The target is a YegP family protein from Planctomycetaceae, possibly a single domain of it. The binder is a 112-residue nanobody (VHH), numbered sequentially along the chain rather than by an antibody scheme.

Target sequence: MPAKFVLKKIKNGEVKFNLHAANGEIILSSESYKQKSSAKRGIASVQKNCENDSRYDRRENRSKKPYFVLRAANSKIIGQSEYYSTPAMMEKGIKAVMKAGSTTAVEDLT

Starting nanobody: EVQLVESGGGLVQAGGSLRLSCVASGITLSTYYGAWYRQPPGNERDWVATIYGGGTYYADSVKGRFTVSRDNAKNTLYLQMNSLEPEDTATYYCWDSSYRIWGQGTLVTVSS

The two are predicted to dock like this:
Amino acid sequence: MPAKFVLKKIKNGEVKFNLHAANGEIILSSESYKQKSSAKRGIASVQKNCENDSRYDRRENRSKKPYFVLRAANSKIIGQSEYYSTPAMMEKGIKAVMKAGSTTAVEDLT
Amino acid sequence: EVQLVESGGGLVQAGGSLRLSCVASGITLSTYYGAWYRQPPGNERDWVATIYGGGTYYADSVKGRFTVSRDNAKNTLYLQMNSLEPEDTATYYCWDSSYRIWGQGTLVTVSS
């Protein structure tokens, strides 16, 4: 299955996107947006930035579990990963976003 | 002034060994989470090895050949590289979780 972005509406009427790897796993999630057009611009930003390792900011949550955020050139966060059990799994997640993030496939479920 | 300084790079023949050091100044390195990355010429930066909590983790391409370690008394992160191959040629960077900063890198060139 090809990688794809999925646009969806959440309970408060806002829109978000998820990036799905070819195996169906969600590997990056956006914030919510008030308008679908803003979510689509977020998708374009992922496509533009996903292959540049310097755009990935590696972090830990309060439980010391690693995760990453993807940033645009202006440092705004475009998306966030799940929390991983190990840094090795997080690094695999980064590689998955690098591989999948330039996909033009978008499924609009809004 | 906070910075990480990598050293120990150089030219080595295939099959050889090098030990890289990453010394922090102006800060204390994390005792929990530090890592090494490398950027081969003309390519994006790749993850190499991590020391995290009580464990060490390695990219598949370096498992069994590279060892990451830390000396807290010397405020230093190490990467021992054995059985070097030409594809290990890269600039090596250390990264520290406490301040999420990168060093300027040390060049490793492995000749055949």

The site combines a highly charged strand region (target Asp57, Arg58, Arg59, Glu60, Lys64 and Pro66) with Thr86 in a loop and helical residues including Asp53, Pro87, Ala88, Glu91 and Lys95. All structures are modelled, and every statement about binding is a computed prediction, not a measurement. Each trial mutates the parent sequence, meaning the best design so far.

In trial 1, R100K in CDR3 probably impairs binding. Lysine keeps the salt bridge to target Asp57 and adds a hydrogen bond to the Arg58 backbone, but no longer rests against Arg59. Charge alone seems insufficient, perhaps because lysine lacks arginine's broad, flat guanidinium group. The parent keeps Arg100.

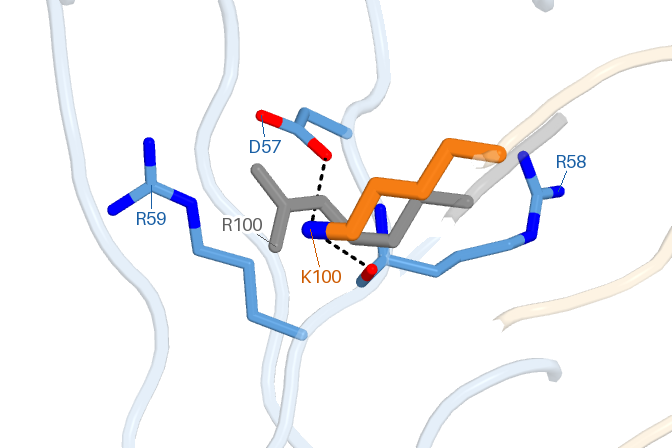
R100K beside target Asp57, Arg58 and Arg59, with the old side chain in gray, the new one in orange and target residues in blue. The close-ups each come from a single predicted structure, whose polar contacts are dashed; some don't hold up in repeat predictions, and the text doesn't count them.

In trial 2, the CDR1 variant Y32R is predicted to be a stronger binder than the parent. Tyrosine only lies against target Lys64, whereas arginine keeps that contact and forms a salt bridge with Glu60. The new ion pair plausibly outweighs the nearby positive charge of Lys64. Binder Tyr52 also gains a hydrogen bond to Glu60. Y32R is carried forward.

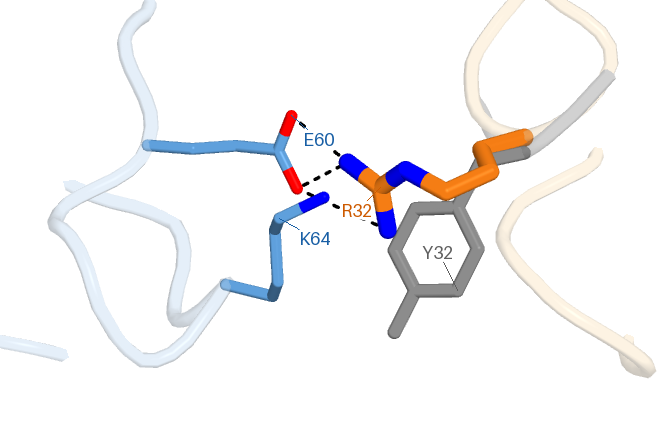
Y32R with target Glu60 and Lys64.

Trial 3 flags T50I in CDR2 as a predicted affinity gain. Both side chains touch target Pro87, but isoleucine offers a larger, wholly nonpolar surface, which likely suits the proline ring better. Binder Tyr33 regains a contact with Pro87 lost in the previous trial, while Tyr52 lets go of Glu60. The parent sequence becomes Y32R/T50I.

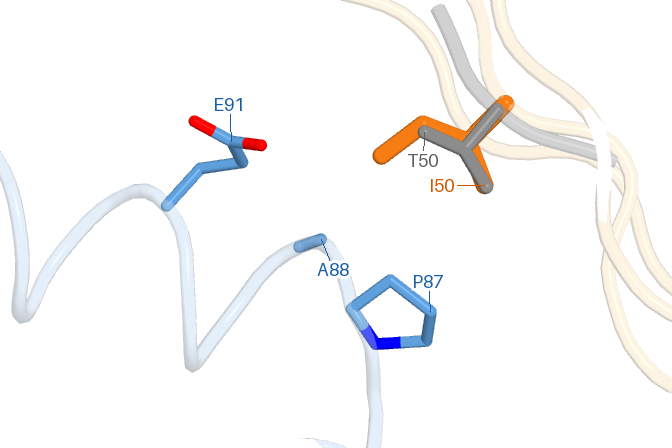
T50I with target Pro87, Ala88 and Glu91.

Following Y57A in CDR2, trial 4, predicted binding is greatly reduced. The tyrosine covers target Thr86 and Ala88, while alanine only grazes Ala88. Binder Trp47 also loses Ala88, and Tyr52 loses its hydrogen bond to the Lys64 backbone, suggesting that the ring helps seat its neighbours. Tyr57 stays.

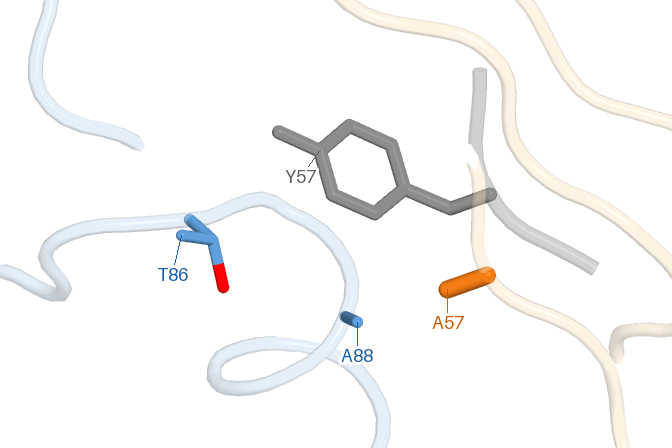
Y57A with target Thr86 and Ala88.

The predicted outcome of trial 5, Y52G in CDR2, is a strongly destabilized complex. The parent's Tyr52 lies against target Pro87 and hydrogen-bonds to the Lys64 backbone. Glycine makes no lasting contact, so a link between two parts of the site disappears, and the loop may also become more flexible. The mutation is dropped.

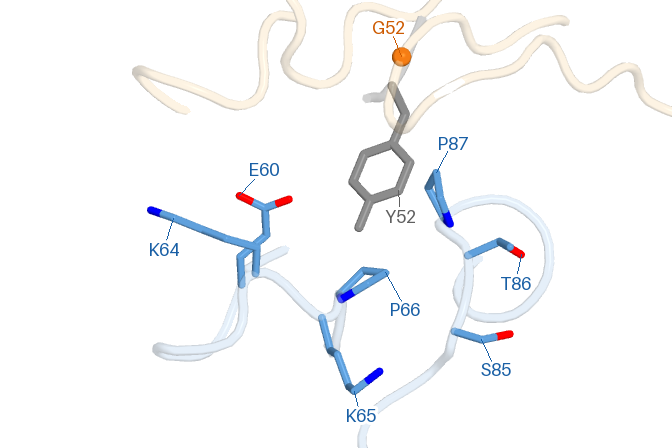
Y52G with target Glu60, Lys64, Pro66, Thr86 and Pro87.

In trial 6, Y52V is expected to render the nanobody far less potent at binding the target. Valine still touches target Pro87 but cannot make tyrosine's hydrogen bond to the Lys64 backbone. A small hydrophobic contact is apparently a poor substitute for the ring, and the parent is unchanged.

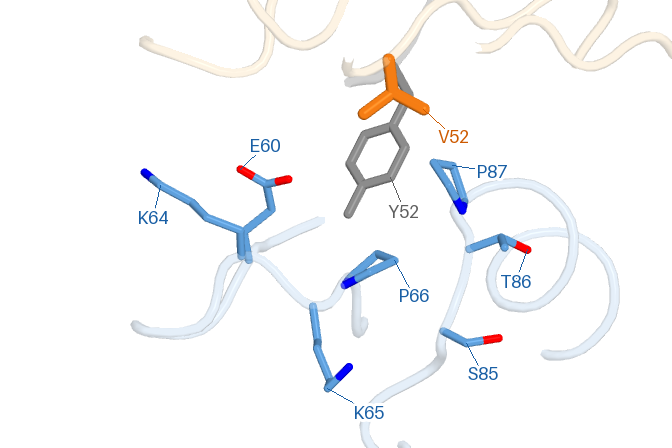
Y52V with target Lys64, Pro66, Pro87 and their neighbours.

In trial 7, Y33M in CDR1 probably weakens binding. Methionine meets the same target residues as tyrosine, Glu60 and Pro87, so the contacts do not explain the loss. A rigid ring may simply fit this space better than a flexible chain. Tyr33 is retained.

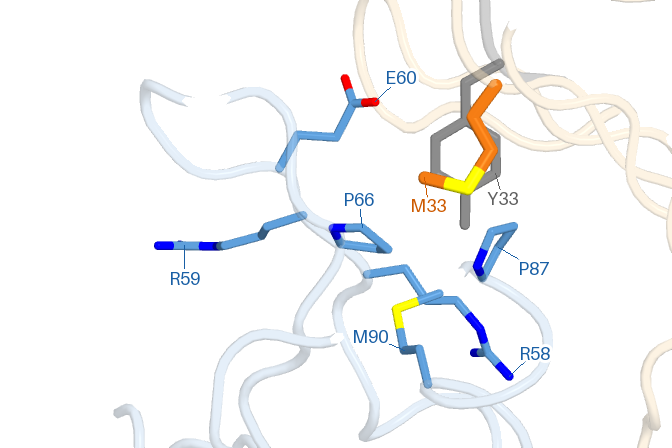
Y33M with target Glu60, Pro87 and surrounding residues.

In trial 8, the Y52M variant is predicted to be a much weaker binder than the parent. Methionine reaches target Glu60, Pro66 and Pro87, but the hydrogen bond to the Lys64 backbone goes and the nanobody shifts on the target. Binder Arg32 slips off Lys64, and Tyr33 trades Glu60 and Pro87 for Arg58 and Glu91. Touching more residues from position 52 does not appear to compensate, and the mutation is set aside.

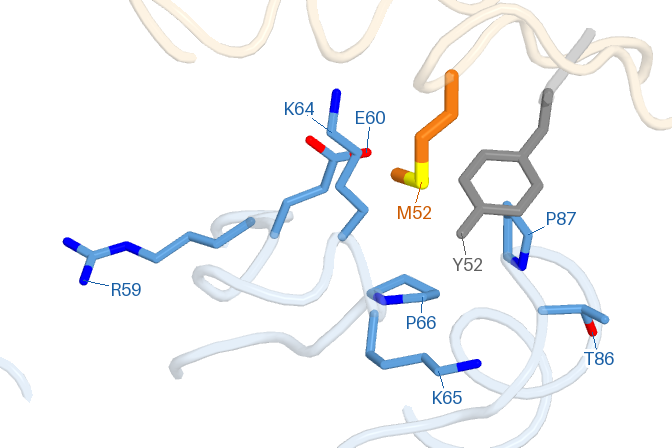
Y52M with target Glu60, Lys64, Pro66 and Pro87.

Trial 9 flags R100N as a predicted affinity loss. Asparagine replaces the salt bridge to target Asp57 with a hydrogen bond and gives up the contact with Arg59. Removing the positive charge near target Arg59 and Arg71 should ease repulsion, but that seems not to repay what is lost. Arg100 remains.

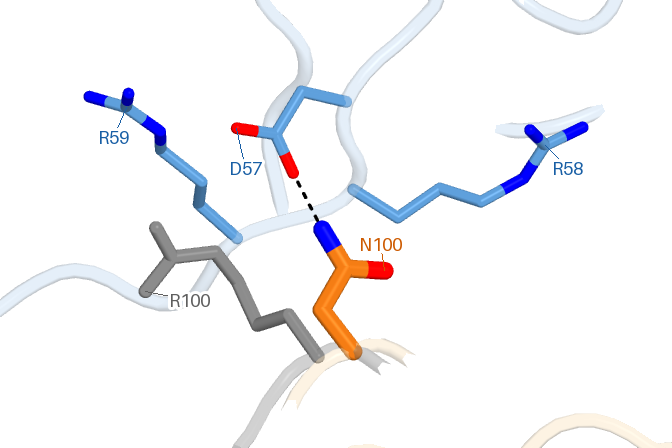
R100N with target Asp57, Arg58 and Arg59.

Following R100L, trial 10, modelled binding is reduced. Leucine cannot pair with target Asp57, loses Arg59 and only brushes Arg58. This charged patch probably has little to offer a short hydrophobic side chain, and the mutation is not kept.

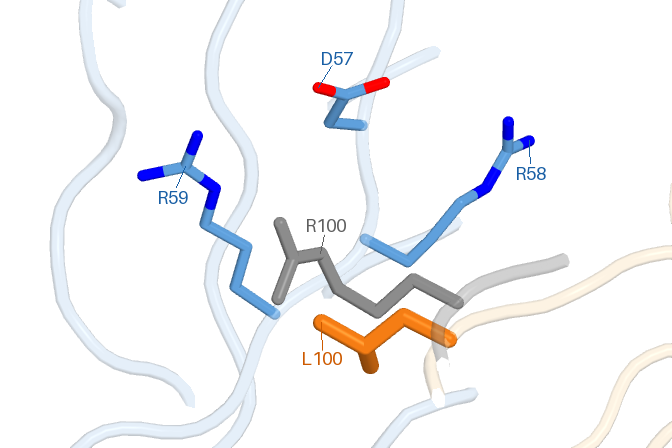
R100L with target Asp57, Arg58 and Arg59.

The predicted outcome of trial 11, Y57T, is a less stable complex. Threonine holds on to target Ala88 but loses Thr86, and binder Trp47 again parts from Ala88. The penalty is smaller than with alanine, consistent with partial coverage of the surface that tyrosine spans. The parent keeps Tyr57.

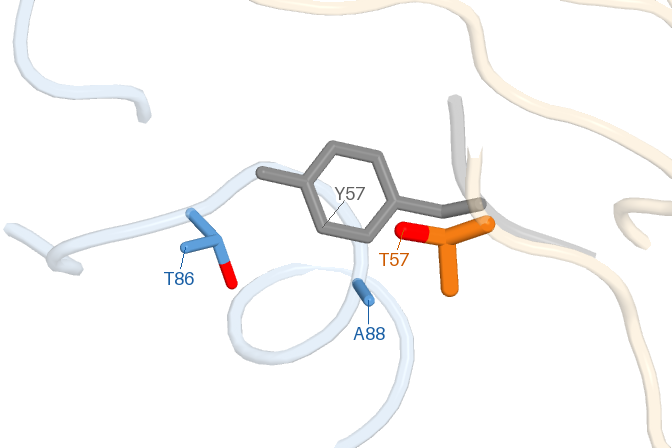
Y57T with target Thr86 and Ala88.

In trial 12, Y52Q is expected to make the nanobody a far less potent binder. Glutamine touches target Pro87, but its amide does not reproduce the hydrogen bond to the Lys64 backbone. Binder Tyr33 loses Glu60, and Trp47 loses Ala88 as Ile50 picks it up. A flexible polar side chain seems unable to stand in for the ring, so the mutation is discarded.

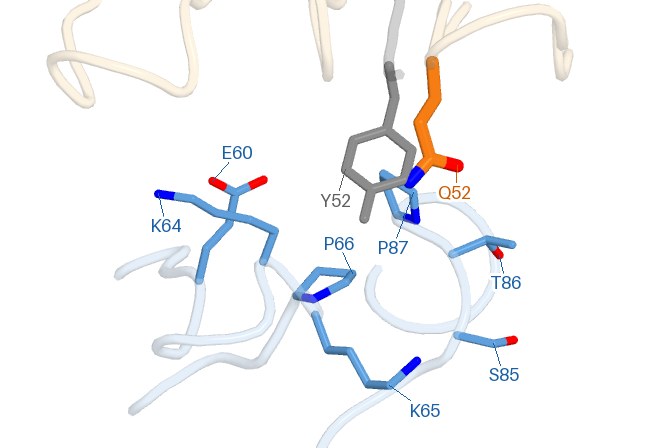
Y52Q with target Glu60, Lys64, Pro66 and Pro87.

In trial 13, R100H probably impairs binding. Histidine hydrogen-bonds to the backbone of target Arg58, but forms neither the Asp57 salt bridge nor the Arg59 contact. Being shorter and mostly uncharged, it likely lacks both the reach and the charge of arginine, which stays in the parent.

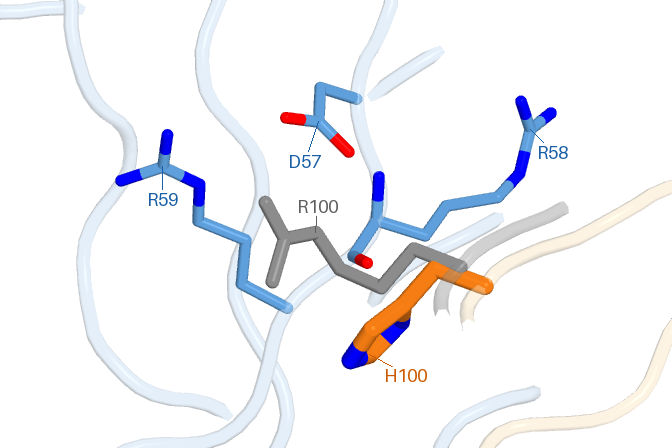
R100H with target Asp57, Arg58 and Arg59.

In trial 14, the Y52W variant is predicted to be a stronger binder than the parent. Tryptophan gives up the hydrogen bond to the target Lys64 backbone, makes one to Glu60, and extends its packing from Pro87 to Pro66 and Thr86. The Lys64 bond is therefore dispensable in the model. What tyrosine and tryptophan share, and may matter more, is a flat aromatic face with a hydrogen-bond donor. The parent sequence becomes Y32R/T50I/Y52W.

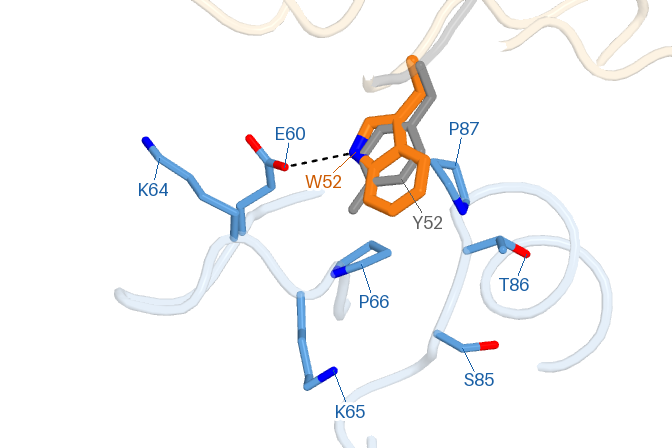
Y52W with target Glu60, Lys64, Pro66, Thr86 and Pro87.

Trial 15 flags W52I as a large predicted affinity loss. The variant yields no reliable model of the complex, so its contacts cannot be read. Isoleucine cannot donate tryptophan's hydrogen bond to target Glu60 and is presumably too small to cover Pro66, Thr86 and Pro87 together. Trp52 stays.

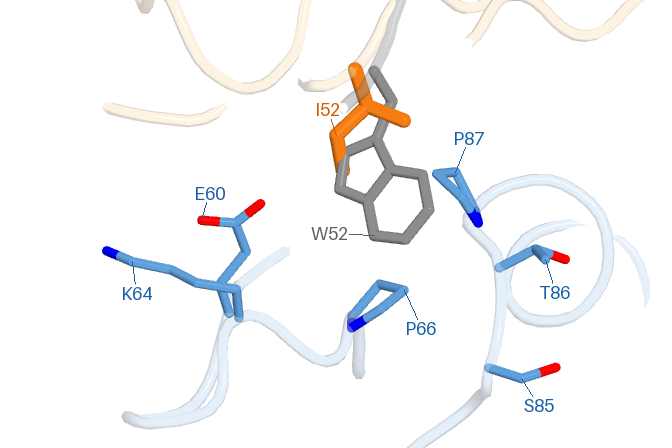
W52I with target Glu60, Pro66, Thr86 and Pro87.

Following Y57K, trial 16, predicted binding is sharply reduced. The nanobody's placement is again too uncertain to assign contacts. A flexible, charged lysine is plausibly a poor match for the uncharged surface of target Thr86 and Ala88 that tyrosine covers. The mutation is dropped.

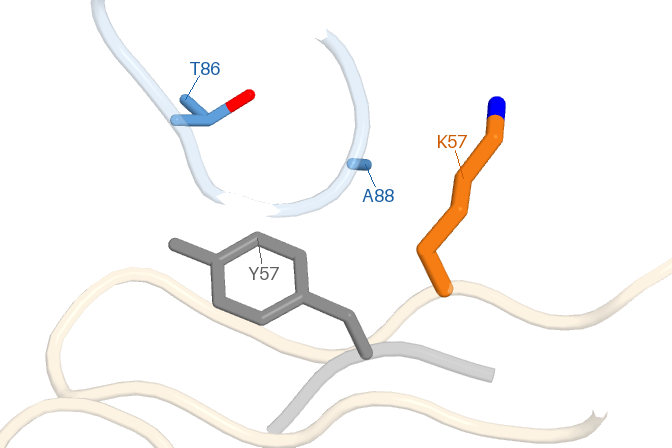
Y57K with target Thr86 and Ala88.

The best design overall is Y32R/T50I/Y52W, from trial 14. It is predicted to bind far better than the starting nanobody, and its interface is modelled with confidence.

Final sequence: EVQLVESGGGLVQAGGSLRLSCVASGITLSTRYGAWYRQPPGNERDWVAIIWGGGTYYADSVKGRFTVSRDNAKNTLYLQMNSLEPEDTATYYCWDSSYRIWGQGTLVTVSS

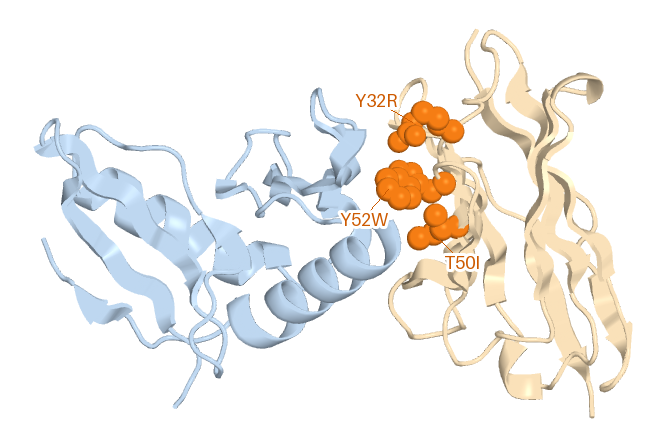
The final complex, with the target in pale blue, the nanobody in pale orange and the side chains that differ from the start as orange spheres.

The predictions favor large aromatic and nonpolar side chains around target Pro87. Binder position 52 is especially sensitive and does best with tryptophan, which spans Pro66, Thr86 and Pro87 and hydrogen-bonds to Glu60. Tyrosine is preferred at 57, over Thr86 and Ala88, and at 33, against Glu60 and Pro87. Isoleucine beats threonine at 50. On the charged strand, the predictions favor arginine at binder positions 32 and 100, paired with target Glu60 and Asp57 respectively, even with positive target residues nearby.

Other binder residues contribute contacts but are never mutated, so their preferences are unknown. In the framework, Tyr37 hydrogen-bonds to target Arg58 and Glu91, Glu44 and Arg45 engage Asp53, Asp46 pairs with Lys95, and Trp47 lies on Ala88 and Glu91. In CDR3, Trp95 rests on Arg58.

The predictions argue most strongly against losing the aromatic ring at binder position 52 or placing alanine or lysine at 57. They also disfavor threonine at 57, methionine at 33 and every replacement tried for Arg100, including lysine.